# Side-chain preferences of a nanobody against the sorting nexin-9 BAR domain

## The starting interface

The starting design is a nanobody (VHH) that lies across helices of the BAR domain of human sorting nexin-9, using its CDR loops and part of its framework. All structures and effects on binding described here come from a predictive model, not from measurement.

Target: LVEIEQKCEAVGKFTKAMDDGVKELLTVGQEHWKRCTGPLPKEYQKIGKALQSLATVFSSSGYQGETDLNDAITEAGKTYEEIASLVAEQPKKDLHFLMECNHEYKGFLGCFPDIIGTHKGAIEKVKESDKLVATSKITLQDKQNMVKRVSIMSYALQAEMNHFHSNRIYDYNSVIRLYLEQQVQFYETIAEKLRQALSRFPVM

Starting nanobody: QLQLVESGGGLVQAGGSMRLSCAASGSLIFYFIGWHRQAPGKQRELVAAILIRGSAYDDSVKGRFTISRDNTKNTVYLQMNSLKVEDTAVYYCARFGGSEILWAYWGQGTQVTVSS

Computed backbone of the complex, before any changes:
């Protein structure tokens, strides 16, 4: 009985801690998605437009010899507008799948408080049974049946947790791998665009 | 209100097989579901339980009985093989939960009689 109670407590602690972690990742991910589709692209667009406006001002000077610089600044500004679009589209490619996985696990984890509470209640009834036998309110056979029931519930719970852990390891490995692969591609694309813009500015 | 209906019982020769079904009016996923039996003059005892996929059995039926579920039909099954005369009982399915700390929802039961 002590071992059964310890195993039940361990499942309860883990599922609660994982539920908290999954919910936190959902919250942070949702906020990041909002930044990527609104404010962050706008910041990149503002830099891009400001650079293009500065190039327009420089071009109005009438000075010969600055055309290469002004064209380079214009293209750098356009590059930042392209980056704004990449940022806006990125959550669909990476964050979406990570968030979907976490939504599914949030659903699974939402059921465990009732499961754990029910199992704990059955364990507590077994603890009370010694007194009930001693005062002849239940028979020894009644107590033995209660113990058998709790043992069977505990084995079923442990078998379920083996399935849960195996699935979780596979699912999170897969979705985090996809997320990181897409993040690598995202930053490599941005780096190449910046490299192309940089190439218009010679070392002097 | 969740309703559970057992079926599939009857008379069977020792050594034979039988499958019991427990049809539910609502979803059984995420709940402990158990098959219990009550032999004449004995108390109701749990013989098999299933959560989502994890299952466990009383020692008296291990290797002979298999609990399973079909969530698309909201149905839990008990496959009983190598039946013995001592398996004769009324078999009940139940969902564990609710404000009662024991099995909260019960079916009406189905009689299984194993003849020698």
């Amino acid at each position: 009985l002590v071992e059964i109670e310890q195993k039940c407590e361990a499942v309860g602690k883990f599922t609660k801690a994982m539920d908290d972690g999954v919910k936190e990742l959902l919250t942070v991910g949702q906020e990041h998605w909002k930044r990527c589709t609104g404010p962050l692209p706008k910041e990149y667009q503002k830099i891009g437009k400001a650079l293009q406006s500065l190039a327009t001002v420089f071009s109005s000077s009438g000075y010969q010899g600055e055309t290469d610089l002004n064209d380079a600044i214009t293209e750098a500004g356009k590059t930042y507008e392209e980056i704004a679009s990449l940022v806006a589209e990125q959550p669909k490619k990476d964050l979406h799948f990570l968030m979907e996985c976490n939504h599914e696990y949030k659903g699974f984890l939402g059921c465990f408080p009732d499961i754990i509470g029910t199992h704990k209640g059955a364990i507590e009834k077994v603890k009370e049974s010694d007194k009930l036998v001693a005062t002849s309110k239940i028979t020894l056979q009644d107590k033995q049946n209660m113990v058998k029931r709790v043992s069977i519930m505990s084995y079923a719970l442990q078998a379920e947790m083996n399935h849960f852990h195996s699935n979780r390891i596979y699912d999170y490995n897969s979705v985090i791998r996809l997320y990181l692969e897409q993040q690598v591609q995202f930053y490599e694309t941005i780096a190449e665009k910046l490299r192309q813009a940089l190439s218009r500015f010679p070392v002097m | 209100q969740l309703q559970l209906v057992e079926s599939g019982g009857g008379l069977v020769q020792a050594g034979g097989s039988m499958r019991l079904s427990c049809a539910a009016s609502g979803s059984l996923i995420f709940y402990f579901i158990g098959w219990h039996r009550q032999a004449p003059g004995k108390q109701r005892e749990l013989v098999a339980a299933i959560l989502i996929r994890g299952s466990a059995y009383d020692d008296s039926v291990k290797g002979r009985f298999t609990i399973s579920r079909d969530n698309t039909k909201n149905t839990v099954y008990l496959q009983m093989n190598s039946l013995k005369v001592e398996d004769t009982a009324v078999y009940y399915c139940a969902r564990f939960g609710g404000s009662e700390i024991l099995w909260a929802y019960w079916g009406q039961g189905t009689q299984v009689t194993v003849s020698s």

Numbering is sequential along each chain and follows no antibody scheme. Binder Phe30, Phe32, Leu51 and Phe96 cover a largely nonpolar target patch that includes Cys111, Ile115, Met153 and Leu157. The CDR2 backbone hydrogen-bonds to target Glu160, and binder Asp58 pairs with target Lys148. Framework Leu46 rests against target Arg149 and Ile152, while framework Gln43 hydrogen-bonds to target Asp142.

## The surface around target Met153 and Ala156

Step 1, p.Phe32Tyr, adds a hydroxyl to a CDR1 ring that lies against target Ile115 and Met153. Computed binding goes up, and this becomes the working design. The tyrosine trades Ile115 for hydrogen bonds to target His119 and the Met153 backbone, which may account for the gain.

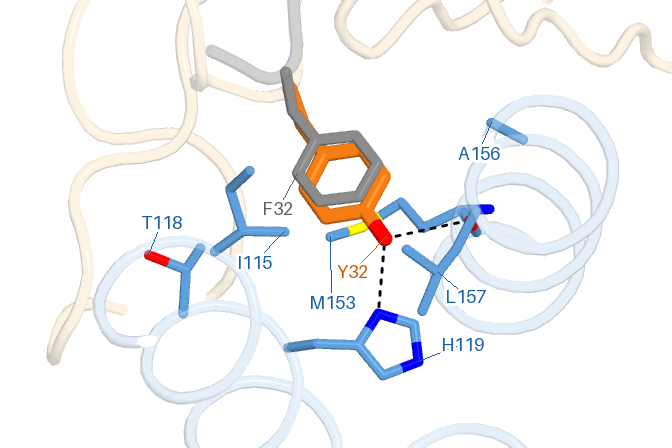
The p.Phe32Tyr edit, with the old side chain in gray, the new one in orange, and target residues including His119 and Met153 in blue. Here and below, any dashes link polar atoms that lie close in one sampled model; the text follows the consensus of the predictions, so the two can differ.

Step 2 is p.Ala49Trp/p.Ala56Trp. Binder Ala49 only grazes target Ile152 and Ala156, whereas binder Ala56 sits against both and against target Tyr155. The pair is predicted to be severely damaging. The nanobody can no longer be placed reliably, perhaps because there is too little room for both indole rings.

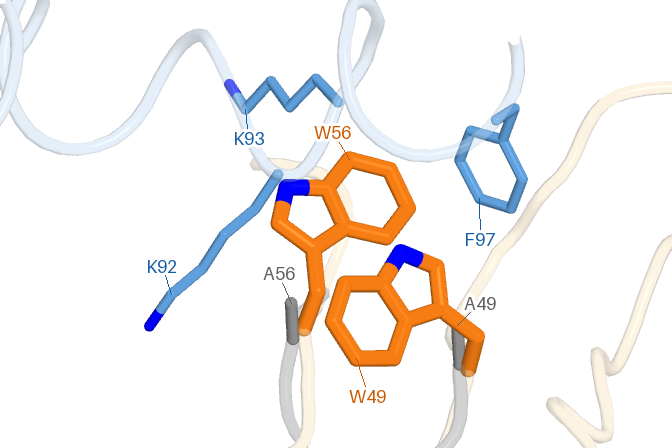
The p.Ala49Trp/p.Ala56Trp edits near target Lys92, Lys93 and Phe97, with the old binder superimposed on the new pose.

Step 3, p.Ala49Leu/p.Glu100Trp/p.Leu102Val, changes the same lightly engaged Ala49 along with CDR3, where Glu100 has no stable partner and Leu102 touches target Ala122. The variant is predicted to bind worse. Leu49 reaches target Ile152, Met153 and Ala156, Trp100 meets target Gly121 and Lys125, and Val102 skims target Arg149. However, binder Arg53 loses its salt bridge to target Glu160, and Tyr32 its bond to the target backbone. These losses may outweigh the added packing.

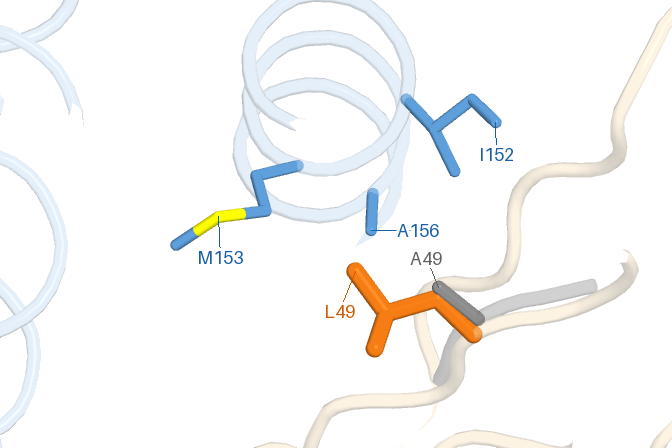
The p.Ala49Leu edit beside target Ile152, Met153 and Ala156.

## The region of target Phe108 and Glu160

Step 4 is p.Phe30Tyr/p.Arg53Ser. Binder Phe30 rests on target Phe108 and Cys111, while Arg53 pairs with target Glu160 and leans on His163. The edits are predicted to be slightly harmful. Tyr30 keeps the ring's partners, and Ser53 hydrogen-bonds to target Glu160 and His163, possibly making up for part of the missing salt bridge.

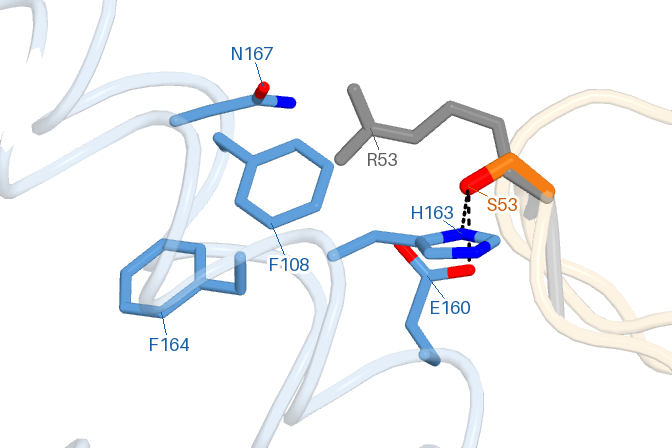
The p.Arg53Ser edit with target Phe108, Glu160 and His163.

Step 5, p.Phe30Tyr/p.Glu100Arg, repeats the change to the ring on target Phe108 and Cys111 and reverses the charge of the unengaged binder Glu100. Computed binding goes down sharply, and no dependable pose emerges. The milder result with Tyr30 in step 4 casts suspicion on Arg100, which target Lys125 might repel, but neither edit is tested alone.

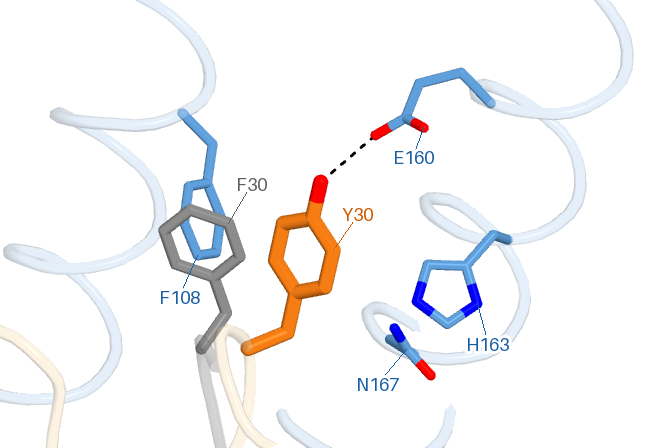
The p.Phe30Tyr edit near target Phe108, Glu160 and His163, with the old binder overlaid on the new pose.

Step 6, p.Phe30Ile, replaces that same ring with a branched aliphatic chain. This is predicted to diminish binding. Ile30 retains target Cys111 but not Phe108, suggesting that the ring's reach or flat face matters.

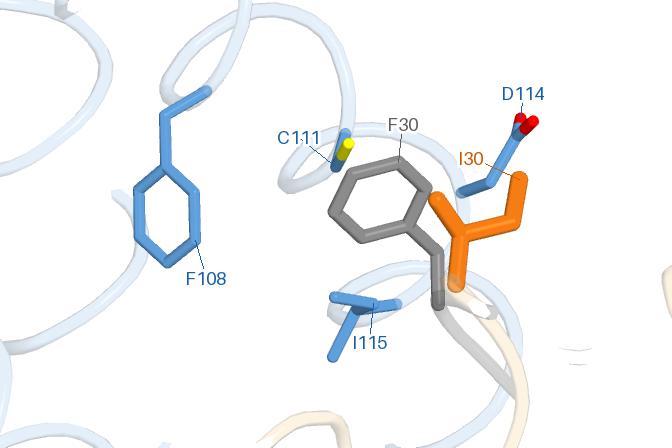
The p.Phe30Ile edit with target Phe108, Cys111 and Ile115.

## CDR2 and the patch around target Ile115

Step 7, p.Ser55Ala, removes a hydroxyl from a residue that just brushes target Tyr155, Ala156 and Ala159. The edit is predicted to be harmless, with no clear gain, and is not kept. Alanine makes the same faint contacts, so the hydroxyl appears dispensable.

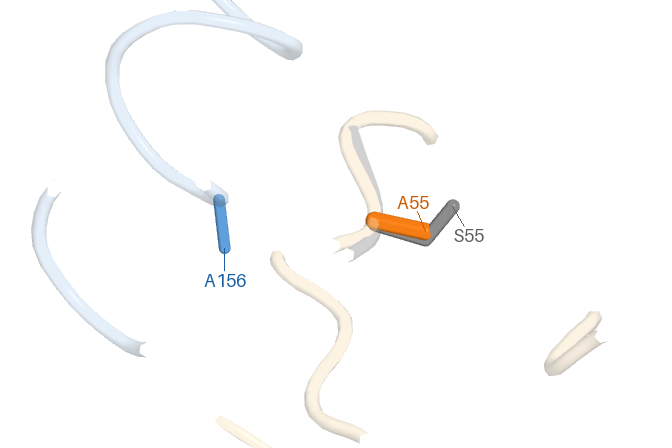
The p.Ser55Ala edit next to target Ala156.

Step 8, p.Leu51Ile, reshapes a side chain that touches target Ile115, Leu157 and Glu160. It is predicted to boost binding and joins Tyr32 in the working design. Ile51 settles against target Ile115 and Ala156, and binder Arg53 gains packing against target Glu160. Branching nearer the backbone may seat the loop more snugly.

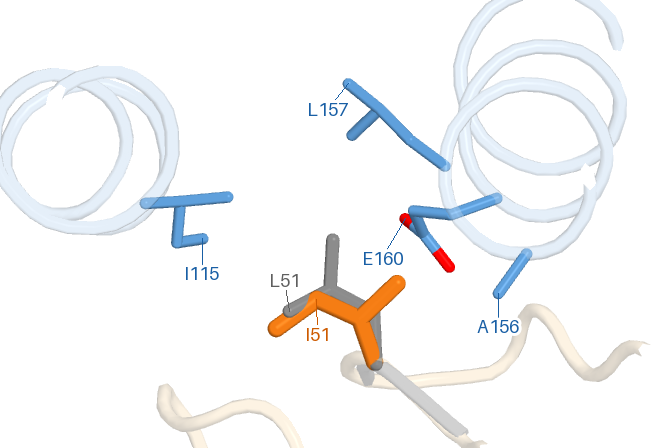
The p.Leu51Ile edit among target Ile115, Ala156, Leu157 and Glu160.

Step 9 is p.Tyr32Phe/p.Ser55Ala/p.Ile101Asn. Binder Tyr32 contacts target Met153 and bonds to its backbone, Ser55 remains marginal, and Ile101 has no lasting contact. Together the edits are predicted to be harmful. Phe32 spreads over target Ile115, Thr118, His119 and Met153 without the hydrogen bond, and binder Ile51 leaves target Ala156. Either change could contribute, but no single edit can be blamed.

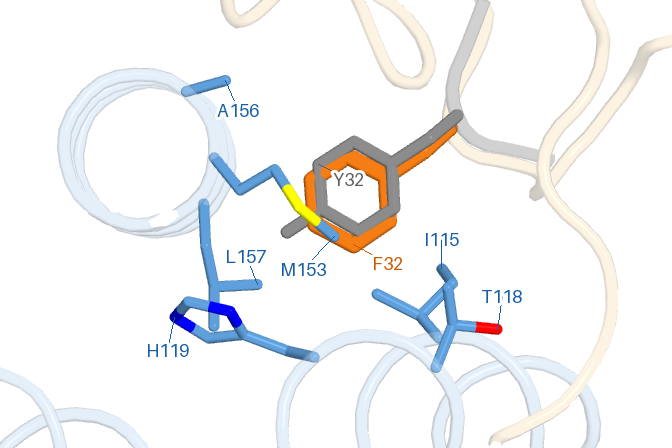
The p.Tyr32Phe edit with target Ile115, Thr118, His119 and Met153.

## The edge at target Cys111 and His163

Step 10, p.Phe30Met, substitutes a flexible chain for the ring on target Phe108 and Cys111. Computed binding goes down. Methionine keeps both partners and adds target Phe112, although binder Ile52 loses target Phe108. Taken with the isoleucine result, this suggests that aromatic shape counts for more than reach.

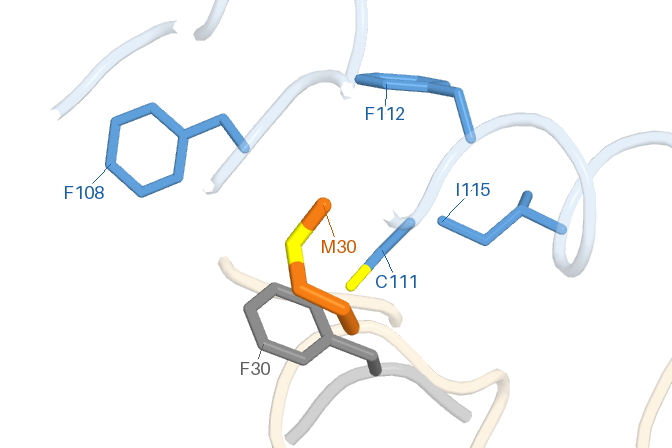
The p.Phe30Met edit beside target Phe108, Cys111 and Phe112.

Step 11, p.Arg53His, exchanges the arginine that pairs with target Glu160 and lies against His163. The design is predicted to bind far worse. Histidine preserves the backbone hydrogen bond and the His163 contact but forms no salt bridge. Unlike serine in step 4, it offers Glu160 no side-chain hydrogen bond either, which may explain the larger penalty.

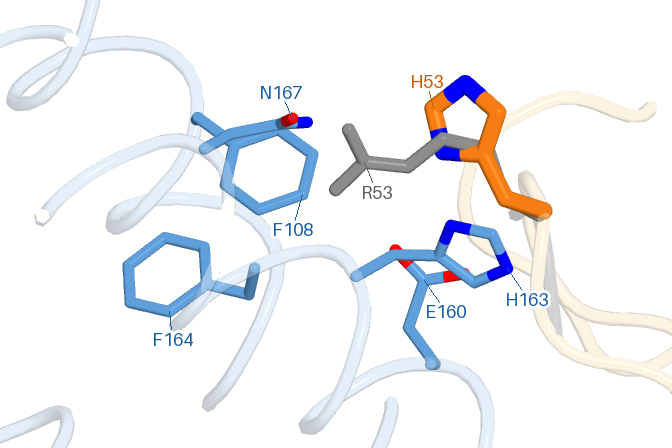
The p.Arg53His edit with target Glu160, His163 and Phe164.

## CDR3 and the central helical face

Step 12, p.Leu102Tyr, alters a CDR3 residue that has no persistent contact in the current working design. It is predicted to be tolerated, leaving binding about level, and is not carried forward. Tyrosine finds no steady partner either, consistent with the neutral result.

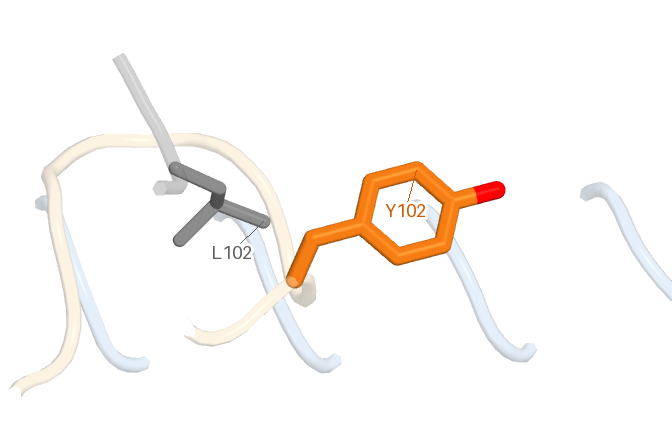
The p.Leu102Tyr edit, with the old binder overlaid on the new pose and no target residue near enough to draw.

Step 13 is p.Ala56Gly/p.Gly98Ser. Binder Ala56 sits on target Ile152, Tyr155 and Ala156, and Gly98 grazes target Thr118. The pair is predicted to be slightly helpful and enters the working design. Gly56 now only skims its neighbors, Ser98 has no stable contact, and binder Leu102 gains target Lys125. These contacts do not clearly explain the improvement.

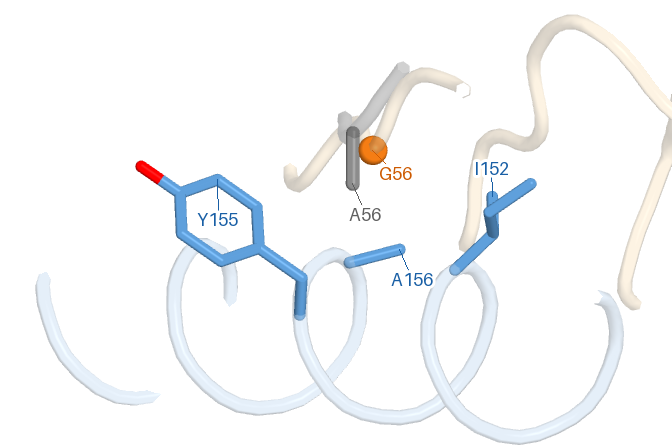
The p.Ala56Gly edit facing target Ile152, Tyr155 and Ala156.

Step 14, p.Leu28Ile/p.Tyr32Phe/p.Ile101Asn, removes the hydroxyl bonded to the backbone of target Met153 and changes binder Leu28 and Ile101, neither of which steadily touches the target. Computed binding goes up slightly, and all three edits are kept. Phe32 covers target Ile115, Thr118 and Met153, binder Ile28 and Asn101 stay unengaged, and framework Glu45 gains a salt bridge to target Lys148. Two of these edits also appear in the unfavorable step 9, so their effect seems to depend on the surrounding sequence.

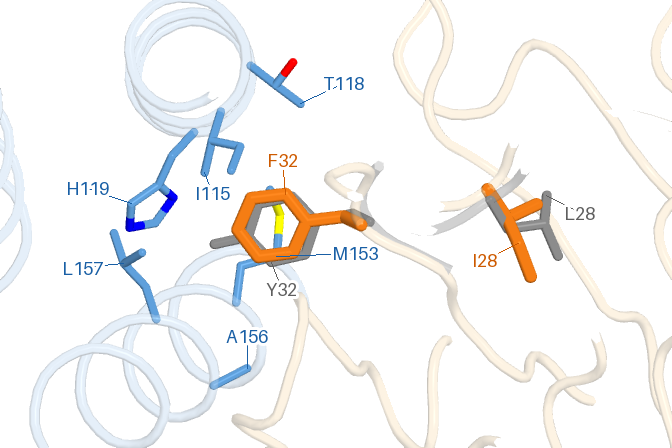
The p.Leu28Ile/p.Tyr32Phe edits, shown with target Ile115, Thr118 and Met153.

Step 15 is p.Phe32Ala/p.Phe96Gln/p.Trp103Tyr. Both binder phenylalanines contact target Thr118 and Met153, Phe32 also meets target Ile115, and Trp103 lies against target Arg149. The combination is predicted to be highly damaging. Ala32 and Gln96 scarcely reach the target, while Tyr103 shifts to target Met153. Loss of aromatic cover over the nonpolar patch is a likely cause, though the edits' shares cannot be separated.

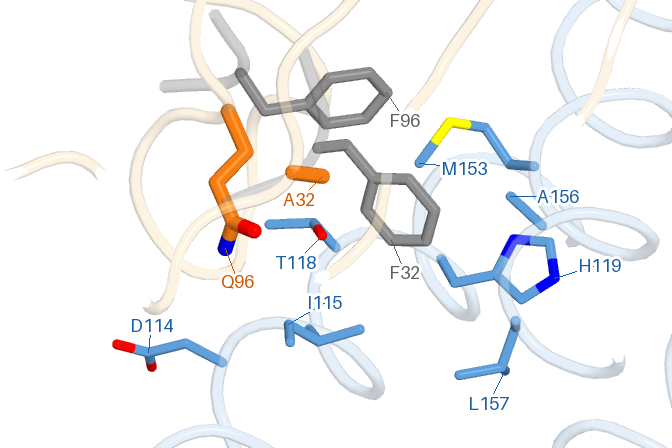
The p.Phe32Ala/p.Phe96Gln edits with target Asp114, Ile115, Thr118 and Met153.

## The interface as a whole

The best design is that of step 14, which is predicted to bind far better than the start and has a confidently modelled interface. It carries p.Leu28Ile/p.Leu51Ile/p.Ala56Gly/p.Gly98Ser/p.Ile101Asn, with position 32 back at phenylalanine.

Final nanobody: QLQLVESGGGLVQAGGSMRLSCAASGSIIFYFIGWHRQAPGKQRELVAAIIIRGSGYDDSVKGRFTISRDNTKNTVYLQMNSLKVEDTAVYYCARFGSSENLWAYWGQGTQVTVSS

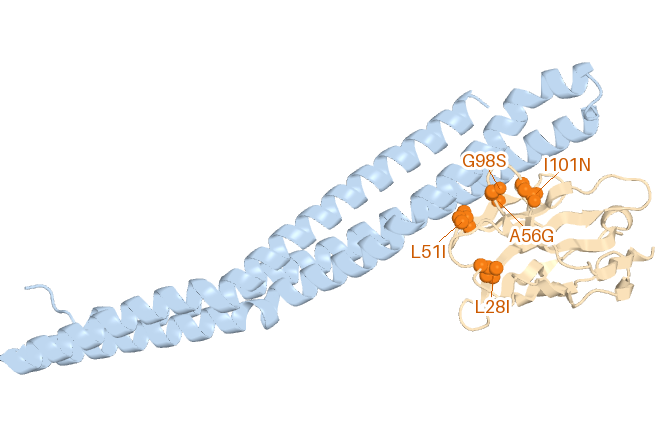
The whole final complex, with the target in pale blue, the binder in pale orange, and side chains that differ from the start as orange spheres.

The predictions favor a binder with aromatic rings over the target's nonpolar patch: phenylalanine at 30 against target Phe108 and Cys111, and phenylalanine or tyrosine at 32 alongside Phe96 over target Met153. They prefer isoleucine to leucine at 51, and arginine at 53 to engage target Glu160. Acidic binder residues 45 and 58 complement target Lys148, and Leu46 and Trp103 cover target Arg149, though none of these is tested alone.

The predictions disfavor aliphatic replacements at binder position 30 and histidine at 53. Evidence from combined edits also argues against enlarging 49 and 56, placing arginine at 100, or removing the rings at 32 and 96. Extra contacts alone do not ensure better computed binding.